# Side-chain preferences of an antibody Fv against a STAS domain-containing protein

The starting antibody covered a largely helical surface of a STAS domain-containing protein from Streptomycetaceae, together with the loop at the end of the target chain.

Target sequence: MLDVAGDLVQGTGPLLHAAVTGALTTHPSPRELLMDLSELRFCDSGGLNALVRAHRHAREAGTELHLLNPTTPVAFLLHLTGMAQVLRVSPDPAAATIHGAAGAP

Starting Fv: VH: QVQLVQSGAEVKKPGASVKVSCKASGYTFTSYAINWVRQAPGQGLEWMGLILPFVDFANYAQKLQGRVTMTTDTSTSTAYMELRSLRSDDTAVYYCARVDKTPFYAYWGQGTLVTVSS VL: DIQMTQSPSSLSASVGDRVTITCKASQNIYSYLGWYQQKPGKAPKRLIYSASNLDSGVPSRFSGSGSGTEFTLTISNLQPEDFATYYCQQALQGPYTFGQGTKLEIK

A model of the two together, with the target as the first chain:
Amino acid sequence: MLDVAGDLVQGTGPLLHAAVTGALTTHPSPRELLMDLSELRFCDSGGLNALVRAHRHAREAGTELHLLNPTTPVAFLLHLTGMAQVLRVSPDPAAATIHGAAGAP
Amino acid sequence: QVQLVQSGAEVKKPGASVKVSCKASGYTFTSYAINWVRQAPGQGLEWMGLILPFVDFANYAQKLQGRVTMTTDTSTSTAYMELRSLRSDDTAVYYCARVDKTPFYAYWGQGTLVTVSS
Amino acid sequence: DIQMTQSPSSLSASVGDRVTITCKASQNIYSYLGWYQQKPGKAPKRLIYSASNLDSGVPSRFSGSGSGTEFTLTISNLQPEDFATYYCQQALQGPYTFGQGTKLEIK
């Protein structure tokens, strides 16, 4: 399991890539790679691109990438952008803000 | 304000390809995925896939893998869905759709009828 | 994939009636369920998001309830414009799957 904390942006994306690479090159390669997002406070376009790369890298290794416990702002971003339809995300049952956010530009 | 406007109806022969466009307006195109959903006559709704304009990535329904390509042109705020090697059971209305701040589809294109007949 | 099963597949009712449509999920989806209305020749229209929240502009005679694996859409005081097909949809994890639909017809 990887703990992801702080900001996931273009500048920190290489750190995520290195951590995922390290986890995938263990012997044997894992069937699942769990990423705990509970301490991830901010994610932008650079961060989403890093997650897409991590997804592709894991699939090439035969590993399923699972995102766990996103904070409310991060969960919102994952749903808006469609990332939650691509990656497996374990929901926060208390994420009431997502339920109240209907109607947007 | 948010609008998704699709290209017009098409008639195709089996084995051909079709490319349906979905022009978005009234929002920041790169902030939201465009989903494609189709509906065969008298049938339910079937999710086909999505495209993430924010990153260069598309994810397709397994049964359509290899026959479908989804793309965007961010300069025109337009999403495209191309379905190749058409069969008669691909006859359907094709919708583009977008979520709002919830993960549920708030905005739908008007639909594009694609008829595949001999 | 999470499978969504609606019942009934169709029903007939009269103006003024109360009808209930049920949607069951193959696994716990918490409250990640939406309800859509579709009339012939039109795109689906969202009615309810997150199991019970009425979308803007939707009449209060529509209501949604449930959580976990079983959900209901209730339409009270049925109006002529309510005769349509209704779909539920889970949005917990991709692919976001729809129920097979419930056709509501006028008697």
């Amino acid at each position: 399991m990887l703990d992801v904390a702080g900001d996931l942006v273009q500048g920190t994306g290489p750190l995520l890539h290195a951590a995922v690479t390290g986890a995938l090159t263990t012997h044997p390669s894992p069937r699942e790679l769990l990423m705990d997002l509970s301490e991830l406070r901010f994610c932008d376009s650079g961060g989403l691109n890093a997650l897409v790369r991590a997804h592709r890298h894991a699939r090439e290794a035969g590993t399923e990438l699972h995102l766990l416990n996103p904070t409310t702002p991060v969960a919102f971003l994952l749903h808006l952008t469609g990332m939650a339809q691509v990656l497996r995300v374990s929901p926060d049952p208390a994420a009431a803000t997502i339920h109240g956010a209907a109607g947007a530009p | 304000q948010v609008q998704l406007v699709q290209s017009g109806a098409e008639v195709k022969k089996p084995g051909a390809s079709v490319k349906v466009s979905c022009k978005a307006s009234g929002y920041t195109f790169t902030s939201y995925a465009i989903n494609w959903v189709r509906q065969a006559p008298g049938q339910g709704l079937e999710w086909m896939g999505l495209i993430l304009p924010f990153v260069d990535f598309a994810n397709y329904a397994q049964k359509l893998q290899g026959r479908v390509t989804m793309t965007t042109d961010t300069s025109t705020s337009t999403a495209y869905m191309e379905l190749r090697s058409l069969r008669s059971d691909d006859t359907a209305v094709y919708y583009c759709a977008r979520v709002d701040k919830t993960p549920f589809y708030a905005y739908w294109g008007q639909g594009t009828l694609v008829t595949v007949s001999s | 994939d999470i499978q969504m099963t609606q019942s009934p597949s169709s029903l007939s009712a009269s103006v003024g009636d109360r009808v209930t449509i049920t949607c069951k999920a193959s696994q716990n989806i918490y409250s990640y369920l939406g309800w859509y209305q579709q009339k012939p020749g039109k795109a689906p229209k969202r009615l309810i998001y997150s199991a019970s929240n009425l979308d803007s502009g939707v009449p209060s005679r529509f209501s949604g309830s449930g959580s976990g694996t079983e959900f209901t859409l209730t339409i009270s005081n049925l109006q002529p414009e309510d005769f349509a097909t209704y779909y539920c949809q889970q949005a917990l994890q991709g692919p976001y799957t729809f129920g097979q639909g419930t056709k509501l017809e006028i008697k």

All structures and binding effects described here were computed by a predictive model, and none was measured at the bench. Binder residues carry the prefix H: (heavy) or L: (light), target residues carry none, and numbering is sequential along each chain rather than by antibody convention.

CDR-H2 lay across Leu48, Val52 and Gly82, CDR-H1 met Leu80, and CDR-H3 reached Phe76, His79 and the tail ending at Pro105. Both chains contacted Gln85. Each design was made from, and compared with, the current lead, initially the starting Fv.

Design 1. Changing H:arginine 98 to isoleucine had a negative predicted effect. The CDR-H3 arginine had only grazed Ala104 and Pro105, yet the variant could not be placed reliably on the target. Such faint contacts did not explain the loss, and the arginine may have supported the loop's shape.

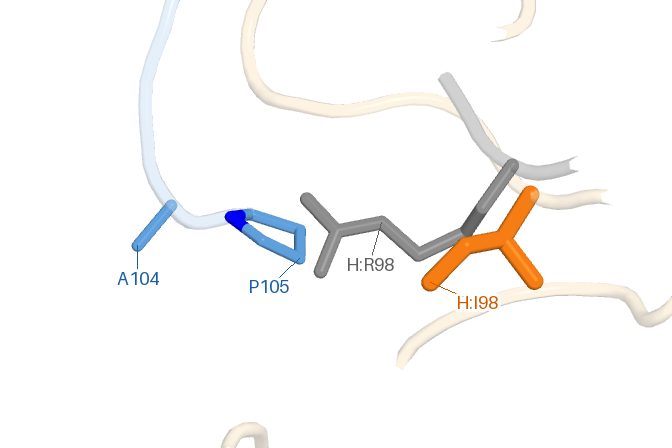
H:arginine 98 to isoleucine beside Ala104 and Pro105, with the old side chain gray, the new one orange and target residues blue. Only one of the repeated predictions is pictured each time, with dashes for its possible hydrogen bonds; a bond that most other predictions lack is treated as absent in the text.

Design 2. H:leucine 52 to aspartate, H:lysine 101 to histidine and L:tyrosine 96 to asparagine were together computed to be strongly unfavorable. The original residues had rested against Gly82, Phe76 and the tail, and Gln85, respectively. No dependable complex emerged. Burying a charge beside Gly82 could be costly, but that change was not isolated.

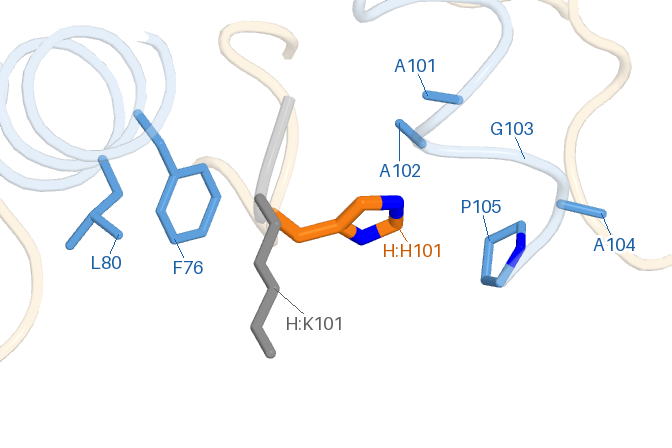
H:lysine 101 to histidine, with Phe76, Leu80 and the tail.

Design 3. When H:serine 31 to isoleucine accompanied H:leucine 52 to aspartate and H:lysine 101 to histidine, the predicted effect was strongly negative. The serine had brushed Leu80 and Thr81. The binding mode was again uncertain although L:Tyr96 remained, casting suspicion on the shared heavy-chain changes.

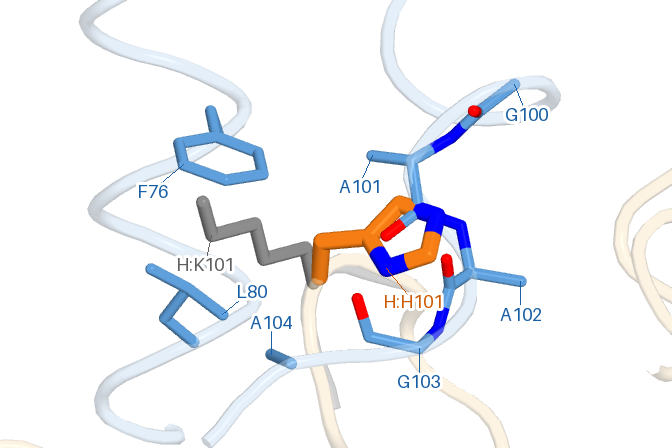
H:lysine 101 to histidine near Phe76 and Leu80, with the variant laid onto the earlier pose.

Design 4. The pairing of L:aspartate 55 to serine with L:tyrosine 96 to phenylalanine was computed to be highly unfavorable. The aspartate had scarcely reached Ala102, whereas the tyrosine had lain against Gln85. Its hydroxyl may have suited that polar neighbor, but the unresolved pose left either change suspect.

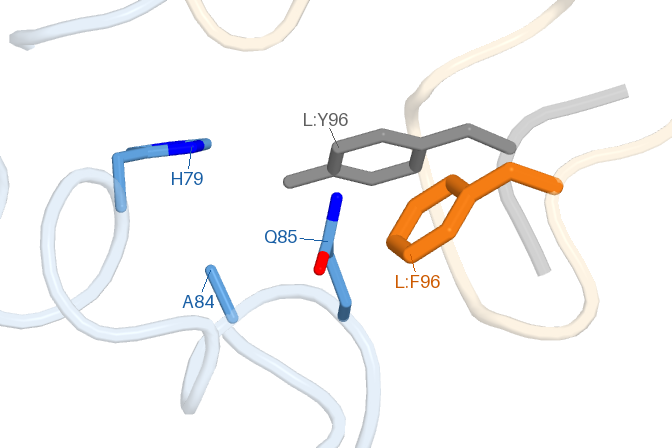
L:tyrosine 96 to phenylalanine, with His79, Ala84 and Gln85.

Design 5. H:lysine 101 to methionine, with L:alanine 91 to threonine, had a large negative predicted effect. The lysine had packed against Phe76, Ala101 and Ala104, while the alanine had no stable target contact. Methionine preserved length but removed the polar tip, possibly one reason no trustworthy pose was found.

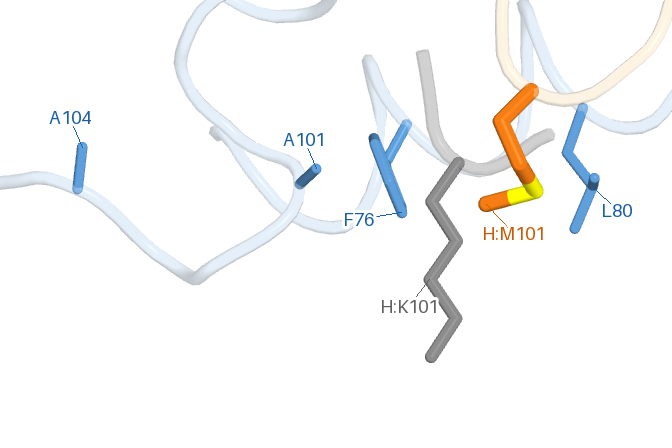
H:lysine 101 to methionine among Phe76, Leu80, Ala101 and Ala104.

Design 6. Changing L:tyrosine 30 to methionine was computed to be unfavorable. The CDR-L1 tyrosine had rested on Pro93, and the variant's placement was uncertain. Aromatic rings stack well against proline, which a flexible methionine probably could not reproduce.

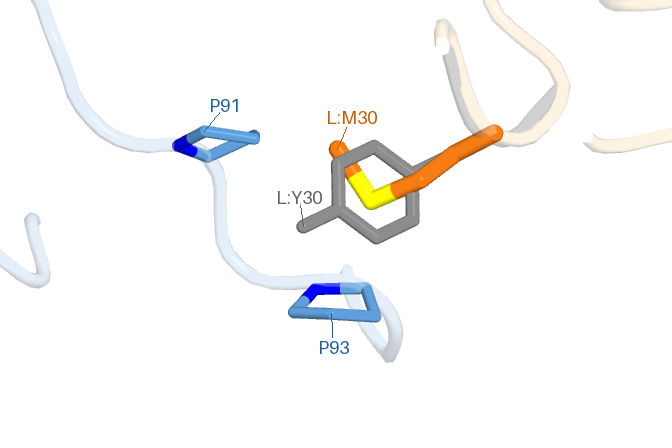
L:tyrosine 30 to methionine near Pro91 and Pro93, with the variant laid onto the earlier pose.

Design 7. For H:tyrosine 32 to valine, the predicted effect was positive, and this became the current lead. Valine kept the Leu80 contact but gave up the hydrogen bond to the Pro105 backbone. H:Ala33 now met Thr81, and L:Asn53 hydrogen-bonded to His99. The compact side chain may have let CDR-H1 settle closer.

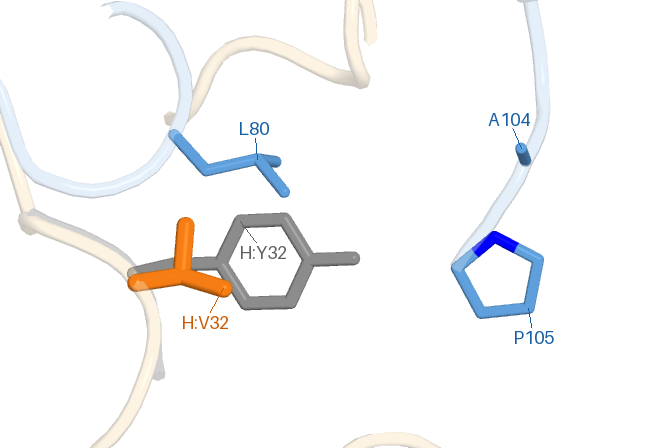
H:tyrosine 32 to valine, with Leu80, Ala104 and Pro105.

Design 8. Changing L:glutamine 93 to aspartate was computed to be very unfavorable. The CDR-L3 glutamine had skimmed Arg88, but aspartate formed no salt bridge or other lasting contact. Despite gains elsewhere, H:Val32 and H:Lys101 both lost Leu80, suggesting that the disturbance spread into the heavy-chain interface.

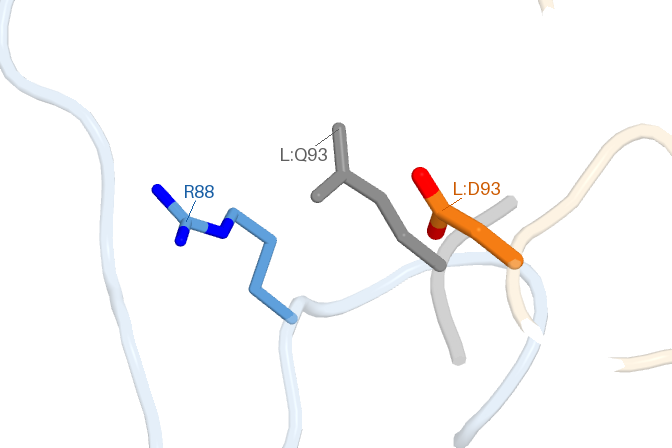
L:glutamine 93 to aspartate beside Arg88.

Design 9. H:phenylalanine 54 to isoleucine and H:aspartate 100 to glycine were jointly computed to be favorable, and both were carried forward. In a shifted pose, isoleucine touched Leu48 and Thr81 as well as Ser45, which the phenylalanine had contacted. Glycine exchanged the aspartate's contacts with Ala102 and Gly103 for a backbone hydrogen bond to His79. H:Leu52 gained Gly82 and Met83, though H:Ala33 lost Thr81. Better packing or a more pliable CDR-H3 could have been responsible.

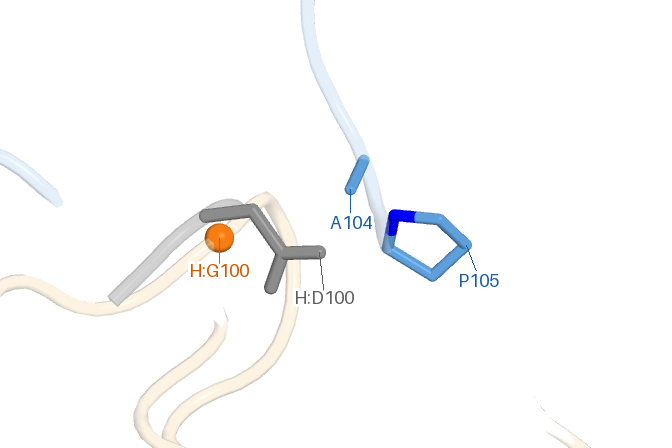
H:aspartate 100 to glycine near Ala104 and Pro105, with the old binder laid onto the new pose.

Design 10. The predicted effect of H:serine 31 to glutamine, H:leucine 52 to tyrosine and H:lysine 101 to serine was negative. H:Gln31 lost a backbone hydrogen bond with Thr81, and H:Ser101 lost those to His79, Ala101 and Gly103. H:Tyr52 reached Leu48 but left Gly82 and Met83, while H:Ile54 came away from the target, perhaps displaced by the bulky ring.

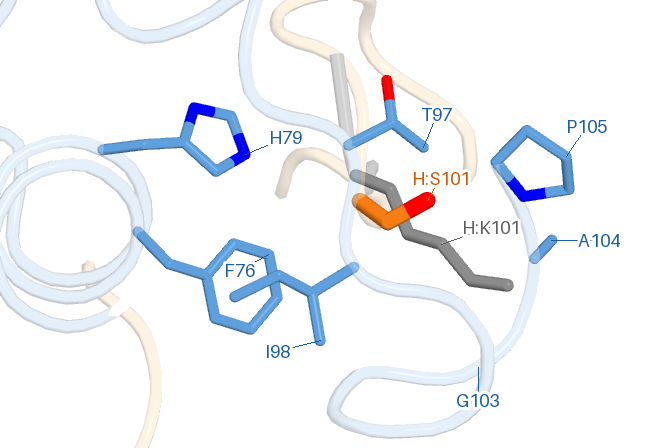
H:lysine 101 to serine, with Phe76, His79 and the tail.

Design 11. Combining H:valine 32 to methionine, H:tyrosine 105 to threonine and L:alanine 91 to tyrosine was computed to be strongly unfavorable. The valine had packed against Leu80, and the others had only grazed Gln85 and Asp92, respectively. With no reliable complex to inspect, the cause remained unclear.

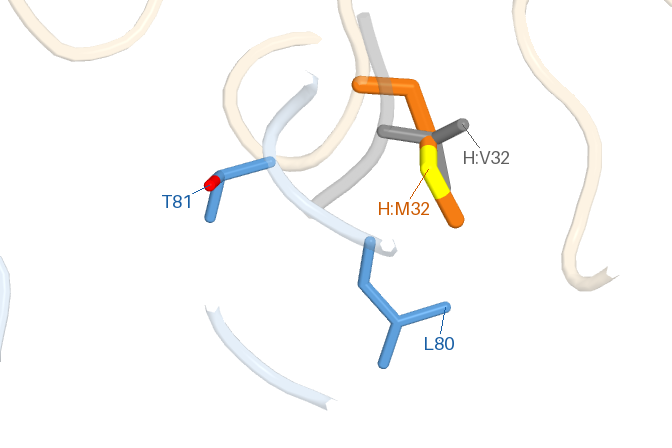
H:valine 32 to methionine beside Leu80 and Thr81.

Design 12. H:glycine 100 to lysine, with L:leucine 92 to valine, had a sharply negative predicted effect. Lysine reached Pro105, but the backbone bond to His79 disappeared, as did the leucine's marginal contact with Asp92. CDR-H2 also lost contacts with Leu48 and Gly82. A side chain at H:100 may have hindered close approach to His79.

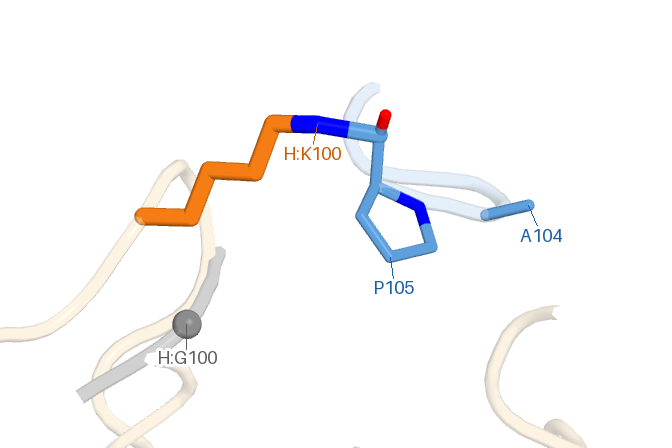
H:glycine 100 to lysine, with Ala104 and Pro105.

Design 13. Changing L:glycine 94 to leucine was computed to be highly unfavorable. The glycine had lightly touched Ala84 and Gln85, and the variant had no convincing pose. Leucine may have crowded that helix or restricted the CDR-L3 turn.

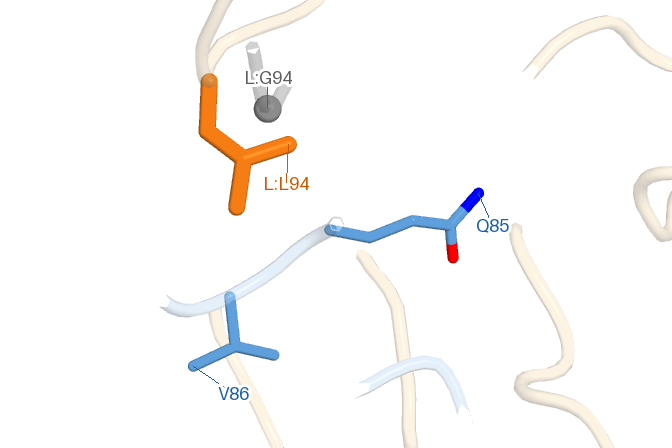
L:glycine 94 to leucine near Gln85 and Val86.

Design 14. For L:tyrosine 32 to arginine, the predicted effect was essentially neutral, and the tyrosine was retained. Arginine kept the packing against Asp92 and added a salt bridge to it. The cost of removing water from both charges may have offset their attraction.

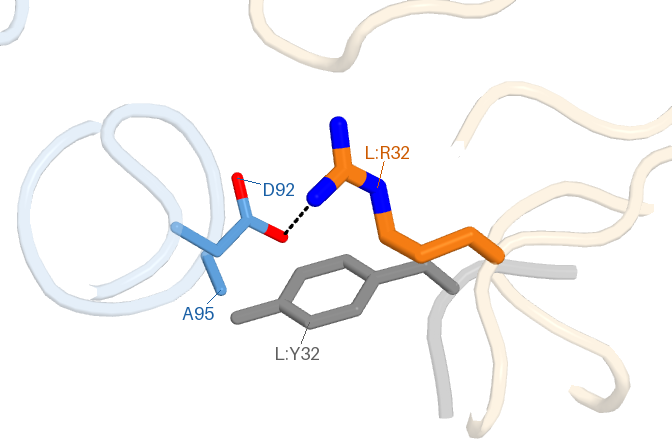
L:tyrosine 32 to arginine, with Asp92 and Ala95.

Design 15. H:isoleucine 54 to alanine and L:tyrosine 96 to isoleucine together had a strongly negative predicted effect. The former residue had spanned Ser45, Leu48 and Thr81, and the latter had covered Gln85. Both replacements were smaller, so lost packing could explain the uncertain pose.

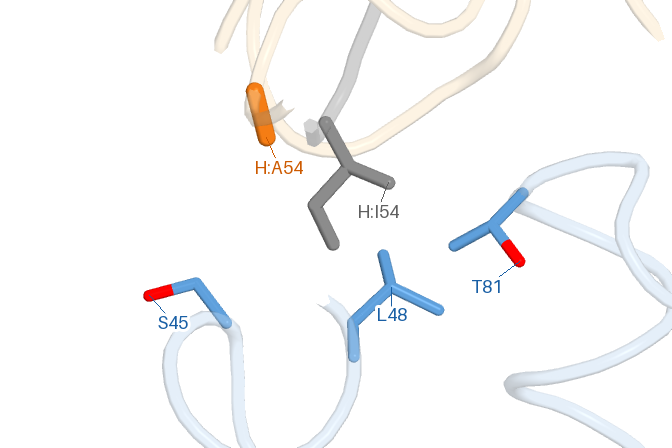
H:isoleucine 54 to alanine, with Ser45, Leu48 and Thr81.

Design 16. Changing H:isoleucine 54 to phenylalanine and H:lysine 101 to histidine was computed to be unfavorable. Phenylalanine preserved the isoleucine's contacts. Histidine kept Phe76, His79 and Pro105 but lost the hydrogen bonds to Ala101, Gly103 and Ala104, making a looser hold on the tail the likelier explanation.

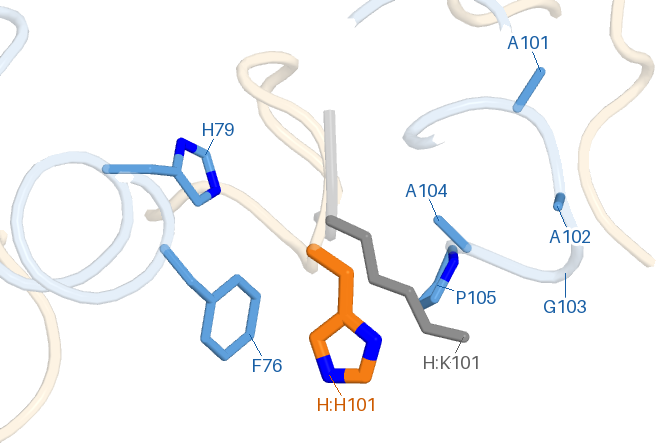
H:lysine 101 to histidine, with Phe76, His79 and the tail.

Design 17. The predicted effect of H:leucine 50 to tyrosine with H:proline 103 to isoleucine was strongly negative. The leucine had lain against Gly82 and Gln85, and the proline against His79 and Ala94. No credible pose remained, possibly because of crowding or lost CDR-H3 rigidity.

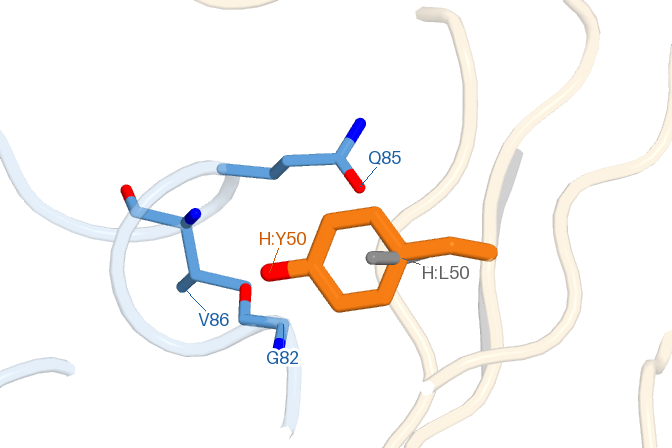
H:leucine 50 to tyrosine near Gly82, Gln85 and Val86, with the variant laid onto the earlier pose.

Design 18. H:leucine 52 to isoleucine, H:proline 53 to valine and H:lysine 101 to asparagine were together computed to be favorable, and all were kept. H:Ile52 preserved packing against Thr81, Gly82 and Met83, H:Val53 made no steady contact, and H:Ile54 lost Leu48. Asparagine retained Phe76 and His79 and hydrogen-bonded along the tail backbone, now including Ala102. Its amide, both donor and acceptor, plausibly suited this exposed main chain, although its contribution was not isolated.

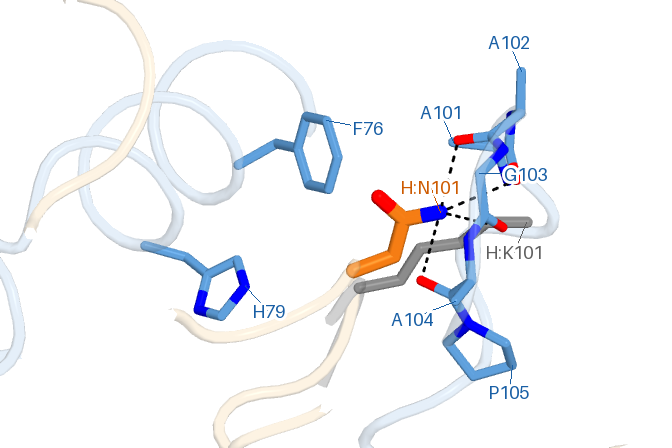
H:lysine 101 to asparagine, with Phe76, His79 and the tail.

Design 18 was the best overall, with a confidently modeled interface and far better predicted binding than the start. It carried H:Val32, H:Ile52, H:Val53, H:Ile54, H:Gly100 and H:Asn101, with the light chain unchanged.

Final Fv: VH: QVQLVQSGAEVKKPGASVKVSCKASGYTFTSVAINWVRQAPGQGLEWMGLIIVIVDFANYAQKLQGRVTMTTDTSTSTAYMELRSLRSDDTAVYYCARVGNTPFYAYWGQGTLVTVSS VL: DIQMTQSPSSLSASVGDRVTITCKASQNIYSYLGWYQQKPGKAPKRLIYSASNLDSGVPSRFSGSGSGTEFTLTISNLQPEDFATYYCQQALQGPYTFGQGTKLEIK

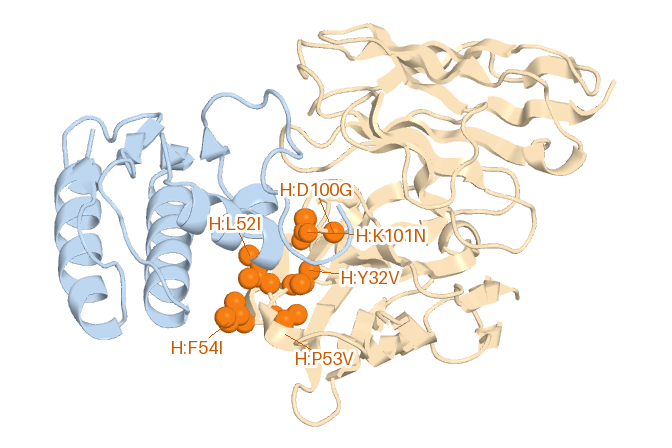
The final complex, with the target pale blue, the binder pale orange and side chains differing from the start shown as orange spheres.

The predictions favored compact hydrophobic residues against the target's helices: valine at H:32 for Leu80, leucine or isoleucine at H:52 for Thr81 to Met83, and isoleucine at H:54 for Ser45 and Thr81. For His79 and the tail, they favored backbone hydrogen bonding, with glycine at H:100 and asparagine at H:101, though both arrived alongside other changes. H:Phe57 covered Val52 and Val86, and H:Asn35 hydrogen-bonded to Gln85, but neither was varied.

They also favored keeping L:Tyr30 on Pro93, L:Tyr96 on Gln85, and the lightly contacting H:Arg98, L:Gln93 and L:Gly94. Designs with aspartate or tyrosine at H:52, alanine at H:54, lysine at H:100, or histidine, methionine or serine at H:101 were disfavored, always in combination with other changes. Charges placed opposite Arg88 or Asp92 brought no predicted gain.